User: How can a small helical binder grip a surface that mixes positive charges with greasy patches? The target is an Imm-5-like domain-containing protein.

Target sequence: MNKPTKFKLVWTKEDKPIIELVEKTDQKTLAKWAIDCAERVMPFFEQNFPKDKRPRNAIKTLQDWIDTGVFKMSVIRKASLDAHSAARDVGKDNPARSAARTAGQAVATAHVPTHSLGAAKYALQAVYRATNPTDAEPSVAKERNWQYKHLCNLRKTK

Starting minibinder: MDILLGFKFSQVEDPFDLHKVVKKLKKQGLSNKEIKKIFRKNLKGNKKFEPEEIDMYVDLFKD

Predicted structure:
Amino acid sequence: MNKPTKFKLVWTKEDKPIIELVEKTDQKTLAKWAIDCAERVMPFFEQNFPKDKRPRNAIKTLQDWIDTGVFKMSVIRKASLDAHSAARDVGKDNPARSAARTAGQAVATAHVPTHSLGAAKYALQAVYRATNPTDAEPSVAKERNWQYKHLCNLRKTK
Amino acid sequence: MDILLGFKFSQVEDPFDLHKVVKKLKKQGLSNKEIKKIFRKNLKGNKKFEPEEIDMYVDLFKD
């Protein structure tokens, strides 16, 4: 083992701009942002597990909430848990696992807005895991910058 | 420990259950560090949660 690199799910200084922006953003905009963060990494799951619709279903469930405003805890919880179950069926350190967890966090945004941060963080982990070790940190930094700029854009067009 | 905290960790099966417990413990005055320590100890062997997820969830549930 020549490069023991793991993306830690801890909040760092680099996350501070996104965290501060999320704190000032309404829940529906955060849900849209969480979907878009998830869509960036969903190919890592869907290309390898095309028959497992649980992560896609979570994204659809969140979109349904955005469209209708109808919140049902049982629907949100089931969609979220199903996506996390899909992640557990994938081996550790696999970007597909992180993508499925992104979707599970995304749909939970309908319940608690800070789950959008969880979705963004898992999306960064997916990028890290999908990228060769030399490019992993630069690729994460680029994706984090996209996440930040995209949230800024969504806040302008609401 | 379960009785003193007002819940049983055997009843914690998903992140939504964790959210309820974190809110309860924070209302009792526990810090995120203390809550993480309690969760790592009491959810050891629980196959539904990876250690890194536990810490992230505690930090997400600031409120």
């Amino acid at each position: 083992m020549n490069k023991p690199t793991k993306f830690k799910l801890v909040w760092t200084k680099e996350d501070k701009p996104i965290i501060e922006l999320v704190e000032k953003t309404d829940q529906k905009t955060l849900a849209k942002w969480a979907i878009d963060c998830a869509e960036r990494v969903m190919p890592f799951f869907e290309q390898n597990f095309p028959k497992d619709k649980r992560p896609r279903n979570a994204i659809k469930t969140l979109q349904d909430w955005i469209d209708t405003g109808v919140f049902k805890m049982s629907v949100i919880r089931k969609a979220s848990l199903d996506a996390h179950s899909a992640a557990r069926d994938v081996g550790k350190d696999n970007p597909a696992r992180s993508a499925a967890r992104t979707a599970g966090q995304a749909v939970a945004t309908a319940h608690v807005p800070t789950h959008s941060l969880g979705a963004a963080k898992y999306a960064l982990q997916a990028v890290y895991r999908a990228t060769n070790p030399t490019d992993a940190e630069p690729s994460v930094a680029k994706e984090r910058n996209w996440q930040y700029k995209h949230l800024c854009n969504l806040r302008k067009t609401k | 420990m379960d009785i003193l905290l007002g819940f049983k960790f055997s009843q914690v099966e998903d992140p939504f259950d964790l959210h309820k417990v974190v809110k309860k413990l924070k209302k009792q005055g526990l810090s995120n560090k203390e809550i993480k320590k309690i969760f790592r100890k009491n959810l050891k062997g629980n196959k539904k949660f990876e250690p890194e997820e536990i810490d992230m969830y505690v930090d997400l549930f600031k409120d």

Advisor: The site's arginines invite acidic partners, while its leucines and aromatic rings offer nonpolar surface. The starting binder sets D14 and D17 against target R77, and E50 and E53 against target R97 and R101, respectively. Binder F16, M56 and L60 supply nonpolar packing. All structures and binding effects here come from computation, not measurement.

User: What do the binder mutations E50->Q and E52->F do?

Advisor: The mutant is predicted to bind worse. Loop residue E50 forms salt bridges with target K92 and R97, which neutral glutamine cannot, and E52 lies against target L9. The mutant has no reliable pose, so its contacts are unknown.

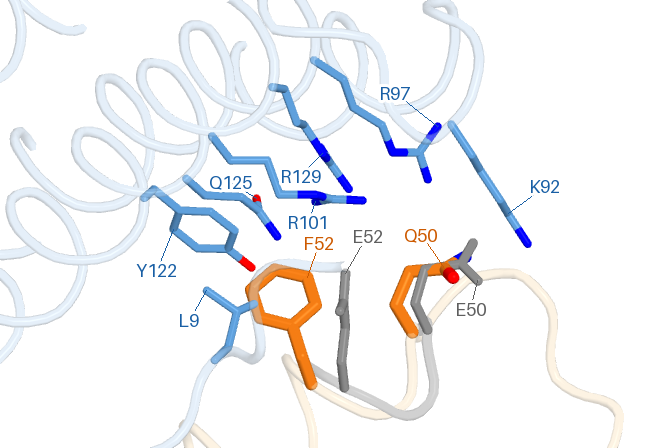
E50->Q and E52->F overlaid on the earlier pose near target L9, K92 and R97, with old side chains gray, new ones orange and target residues blue. Throughout, dashed lines are the polar contacts of just the one model drawn; the text counts only contacts that most of the models share.

User: What about D14->M, F16->Q, K47->Q and Y57->S?

Advisor: These are expected to hurt, and the binder's placement becomes uncertain. They remove D14's charge beside target R77, F16's ring against target M73 and H111, and the Y57 side chain that hydrogen-bonds to target Q105. Any of these could matter.

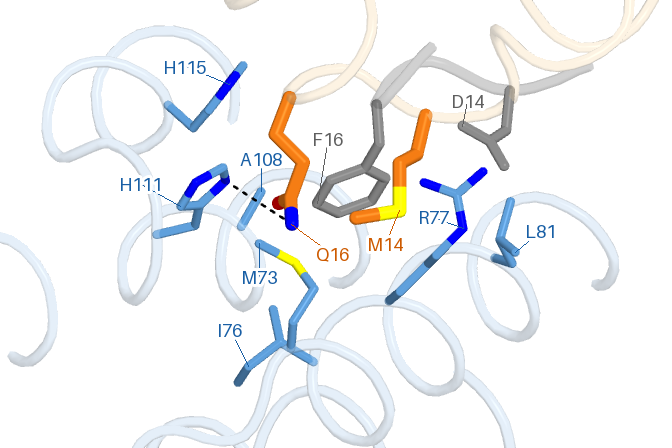
F16->Q and D14->M near target M73, R77, L81 and H111.

User: Take D14->S, D17->E, E53->S and D59->N.

Advisor: Predicted binding is worse, with no trustworthy pose. The acids facing target R77, R101 and W11 are all altered, and only position 17 stays charged. Weaker attraction to the arginines is a plausible cause.

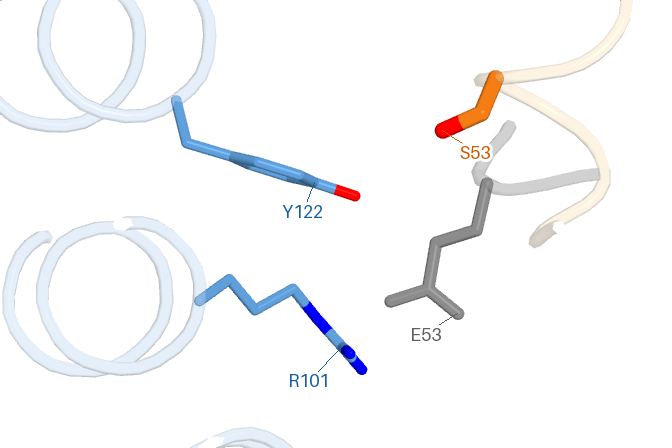
E53->S beside target R101 and Y122.

User: How do H19->Y, K20->Y and L60->M fare?

Advisor: This mutant is predicted to bind better and becomes the best design so far. In the first helix, Y19 rests on target H111 and V112, which histidine only grazed. Y20 hydrogen-bonds to H111 and removes a positive charge near target R77. In the third helix, flexible M60 keeps leucine's contacts with target W11 and G118 and adds packing on T114 and H115. The mutations may share the credit.

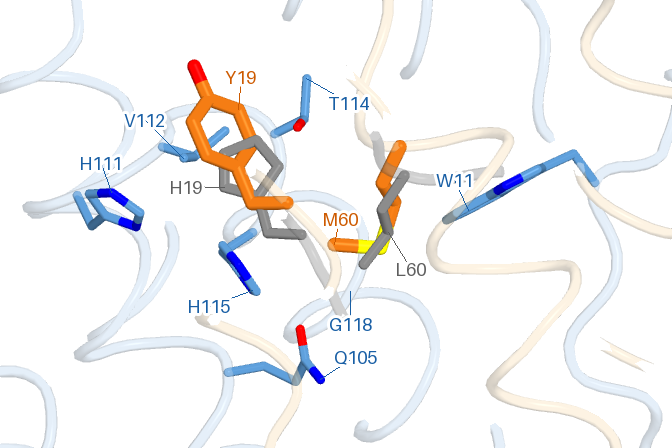
L60->M and H19->Y among target W11, H111, V112, T114 and H115.

User: From there, what about E50->R and E52->D?

Advisor: The pair is expected to hurt badly, and no dependable pose emerges. Binder E50 now pairs with target R97 and R101, so arginine there would probably be repelled. The shorter acid beside target L9 cannot be judged separately.

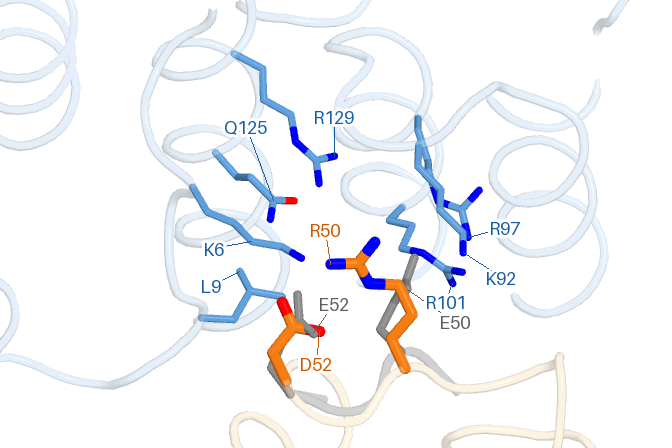
E50->R and E52->D near target L9, R97 and R101.

User: And E13->K with E52->D?

Advisor: The mutant is predicted to bind far better, making it the best design so far. Loop position 13 has no stable target contact before or after, and D52 touches target L9 as glutamate did. Elsewhere, binder E50 gains packing on target Y122, E53 on L9, and Y57 on H115, suggesting a closer fit. This also points to E50->R as the previous mutant's problem.

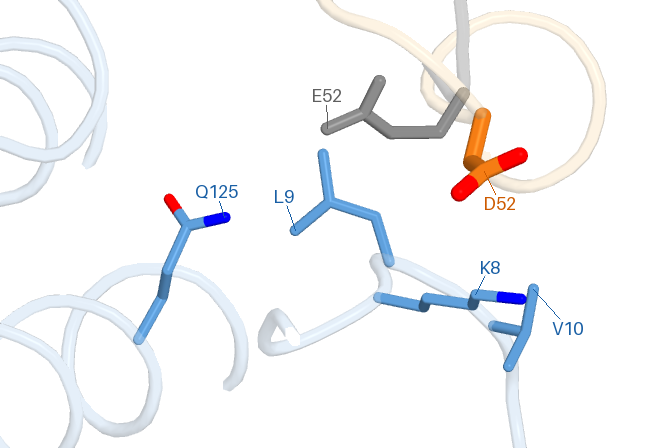
E52->D beside target K8, L9 and V10.

User: What happens on adding D14->N, F39->L, K48->M and D59->V?

Advisor: They are expected to help, and all carry forward into the best design so far. N14 gives up the salt bridge to target R77 but stays against L81. M48 touches target R88 without lysine's like charge, and V59 gives target W11 a nonpolar neighbor, both plausible benefits. Position 39, in the second helix, makes no lasting target contact either way.

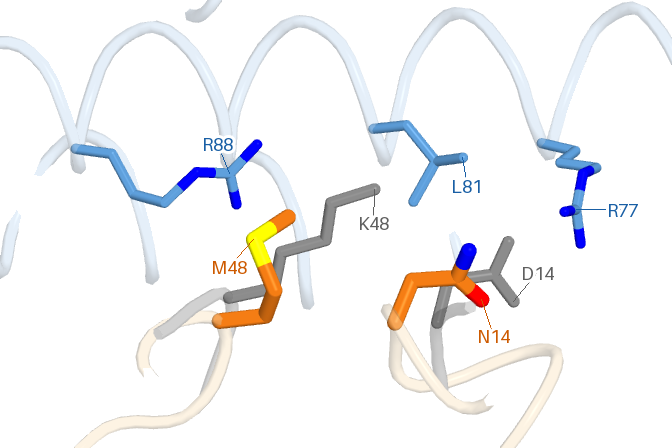
D14->N and K48->M near target R77, L81 and R88.

User: Consider E50->A, D52->E and E53->K.

Advisor: Much worse binding is predicted, without a reliable pose. Alanine cannot keep E50's salt bridges to target R97 and R101. Lysine puts a positive charge nearby, replacing a glutamate that hydrogen-bonds to target Y122. Lost charge complementarity is the likely explanation.

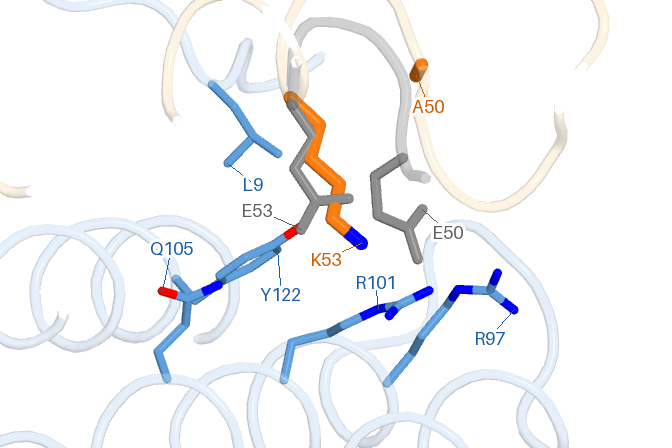
E53->K and E50->A overlaid on the earlier pose near target R97, R101 and Y122.

User: What about N14->H and M48->F?

Advisor: They are expected to hurt considerably. Both loop residues keep their packing, on target L81 and R88 respectively, while H14 adds a hydrogen bond to target S80 and F48 a backbone one to R101. Binder F16 shifts off target L81 and D52 leaves V10, but the contacts do not explain so large a drop.

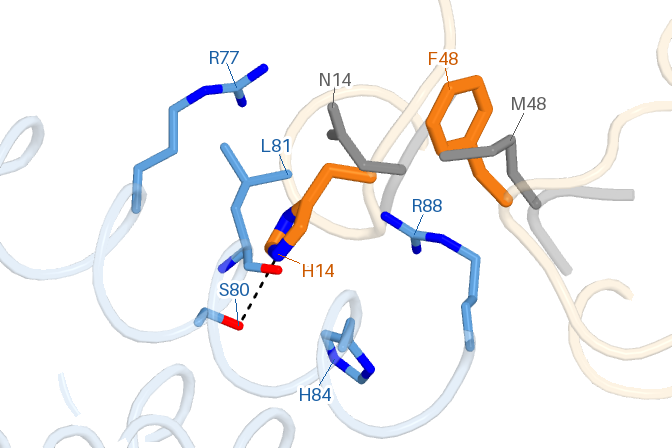
N14->H and M48->F near target S80, L81 and R88.

User: How about F16->P and E53->H?

Advisor: This mutant is predicted to bind far worse and cannot be placed with confidence. Proline removes the ring lying across target M73, R77, S80, L81 and H111, and may distort the first helix. Histidine removes the acid beside target Y122.

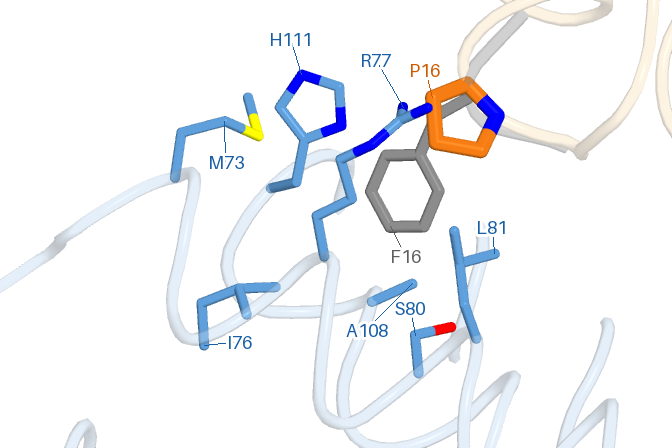
F16->P overlaid on the earlier pose among target M73, R77, L81 and H111.

User: What do N14->D and E53->D do?

Advisor: They are expected to hurt. D14 restores the salt bridge to target R77, while D53 keeps the hydrogen bond to target Y122 but loses packing on Y122 and L9. Glutamate's extra length may matter more than the recovered charge pair.

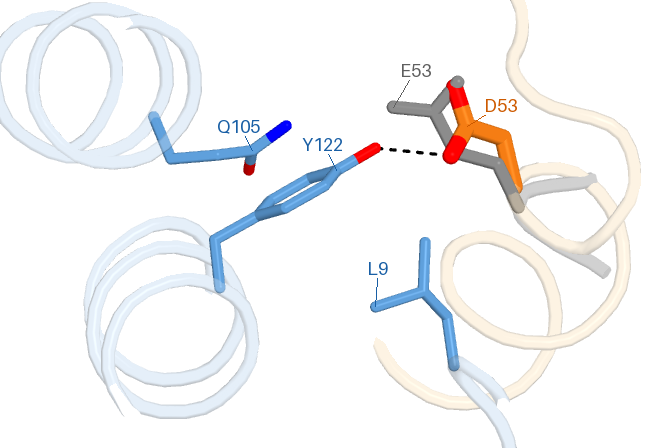
E53->D beside target L9, Q105 and Y122.

User: Suppose E53->K, Y57->H and F61->L go in together.

Advisor: The mutant is predicted to bind much worse, and its pose is unresolved. Besides reversing the charge at 53, it shrinks the binder side chains against target Q105 and H115. Their separate effects are unknown.

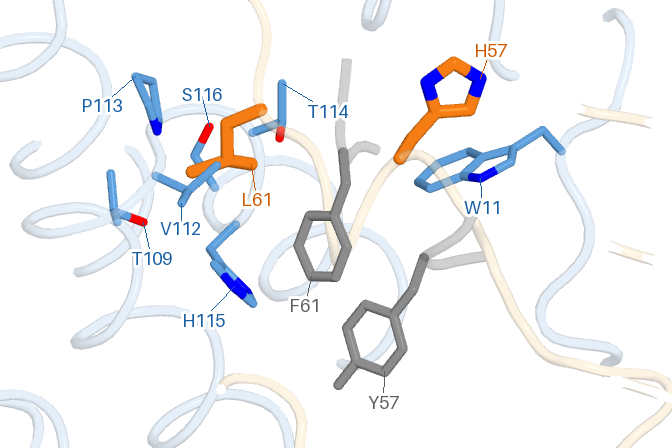
F61->L and Y57->H overlaid on the earlier pose near target V112, T114 and H115.

User: And D17->A with M56->F?

Advisor: Expect these to hurt greatly. A17 loses the salt bridge to target R77. F56 reaches target G118 and Y122 but drops methionine's backbone hydrogen bond to W11, and binder E50 loses target R101. The ring may be displacing its neighbors.

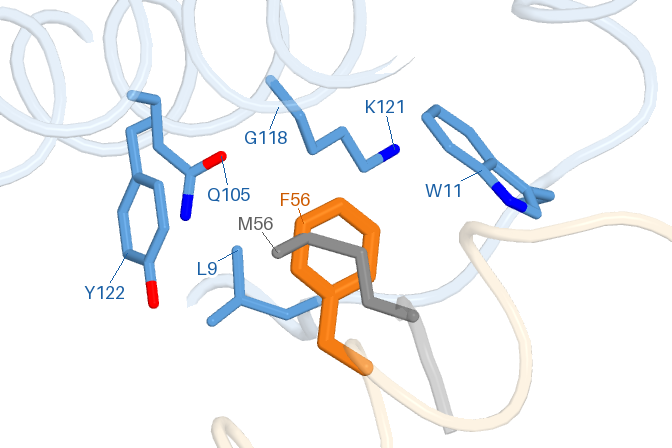
M56->F among target L9, W11, G118, K121 and Y122.

User: What about D17->G and E50->I?

Advisor: Binding is predicted to be far worse, with no credible pose. Neither replacement can form the old salt bridges, D17's to target R77 or E50's to R97 and R101. Glycine may also loosen the first helix.

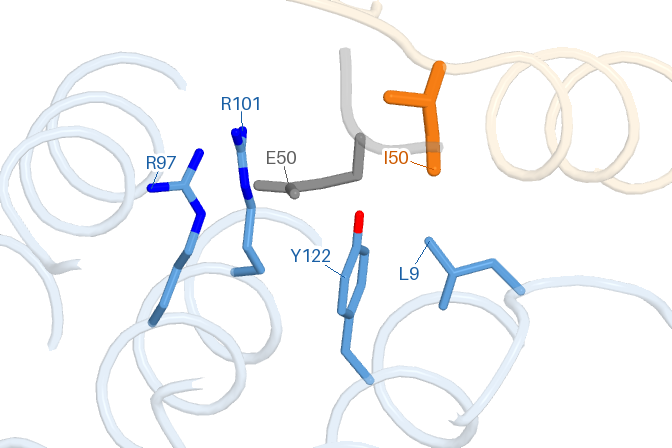
E50->I overlaid on the earlier pose near target R97, R101 and Y122.

User: Take P15->I, P51->K, D52->E and M56->F.

Advisor: This set is expected to hurt severely. Positions 15 and 51 touch little before or after, and E52 keeps target L9 but loses V10. F56 retains the backbone hydrogen bond to target W11 here, yet binder E50 again loses target R101, and D17 loses R77. Those broken pairs may outweigh a new one between binder E53 and R101.

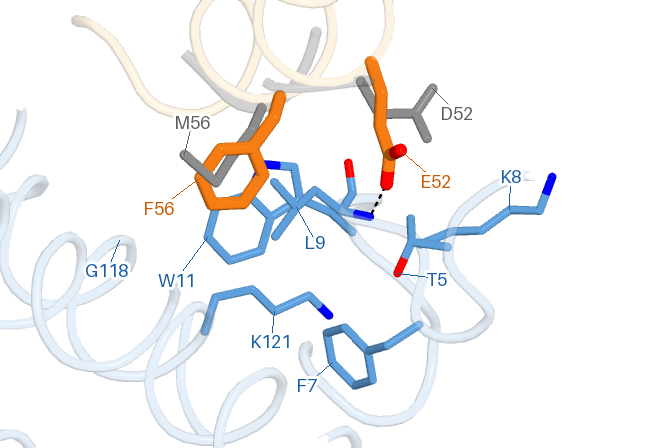
M56->F and D52->E near target L9, W11 and K121.

User: How do E50->P and E53->D fare?

Advisor: The mutant is predicted to bind far worse, its placement in doubt. Proline removes the charge facing target R97 and R101 and constrains the loop, while aspartate shortens the reach toward target L9.

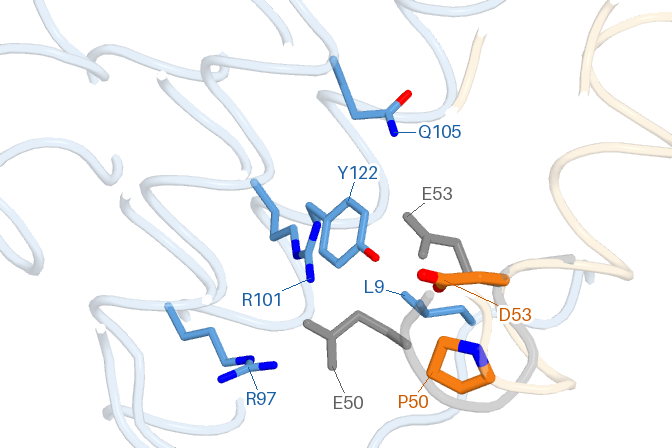
E50->P and E53->D overlaid on the earlier pose near target L9, R97, R101 and Y122.

User: What about D17->E and M60->S?

Advisor: They are expected to hurt a great deal, and no firm pose results. Glutamate keeps the charge facing target R77 but changes its reach. Small, polar serine probably cannot fill methionine's space among target W11, T114, H115 and G118.

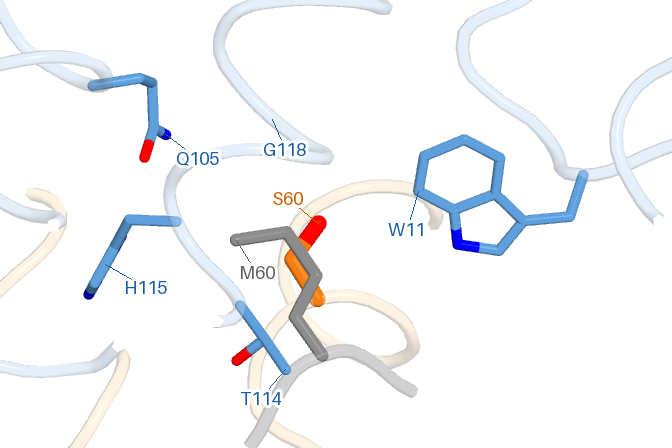
M60->S among target W11, T114, H115 and G118.

User: And K47->A with M60->V?

Advisor: Far worse binding is predicted. Loop position 47 only brushes target R88 with either side chain. V60 keeps the backbone hydrogen bond to target T114 and packing on H115 but loses W11 and G118, suggesting that this pocket needs length as well as greasiness.

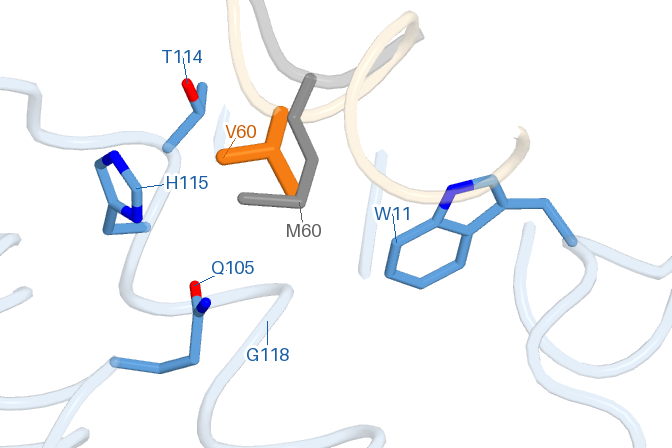
M60->V among target W11, T114, H115 and G118.

User: What do F16->Q, K47->D, Y57->N and V59->Y do?

Advisor: Together they are expected to hurt substantially. Q16 hydrogen-bonds to target S80 and touches A108 but gives up phenylalanine's broad packing. N57 loses target Q105, Y59 scarcely meets W11, and D47 only skims R88 and R97. Lost packing probably contributes, as may binder E50's separation from target R101.

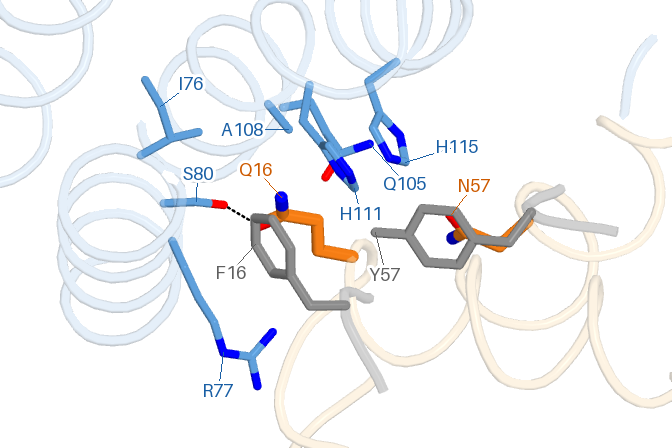
F16->Q and Y57->N near target R77, S80, Q105 and H111.

User: Which design comes out best, and what does this target want?

Advisor: The best carries E13->K, D14->N, H19->Y, K20->Y, F39->L, K48->M, E52->D, D59->V and L60->M. It is predicted to bind far better than the start, with a confidently modelled interface.

Its sequence: MDILLGFKFSQVKNPFDLYYVVKKLKKQGLSNKEIKKILRKNLKGNKMFEPDEIDMYVVMFKD

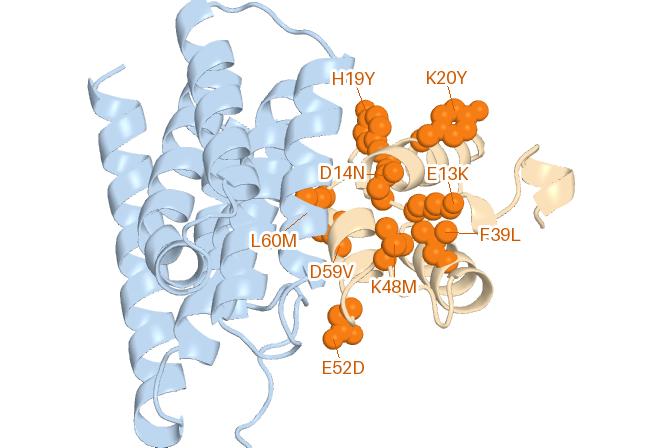
The whole final complex, with the target pale blue, the binder pale orange and side chains that differ from the start as orange spheres.

The predictions favor well-placed acids alongside fitted nonpolar packing, though mutations always come in groups, so individual roles are inferred. Binder E50 pairs with target R97 and R101, and every mutant replacing it loses a reliable pose. D17 pairs with target R77, E53 reaches L9 and Y122, and the shorter D52 lies against L9 and V10.

For packing, they favor aromatic F16 across target M73, R77 and L81, Y19 on H111 and V112, Y57 at Q105 and F61 on H115. Around target W11, they favor flexible methionines at binder positions 56 and 60, with compact valine at 59.

The changes to avoid are removing the acids at binder positions 17, 50 and 53, shortening 53 or 60, and replacing the ring at 16. Rings at 56, or at 14 and 48 together, are also disfavored: they add contacts, yet those mutants are predicted to bind far worse.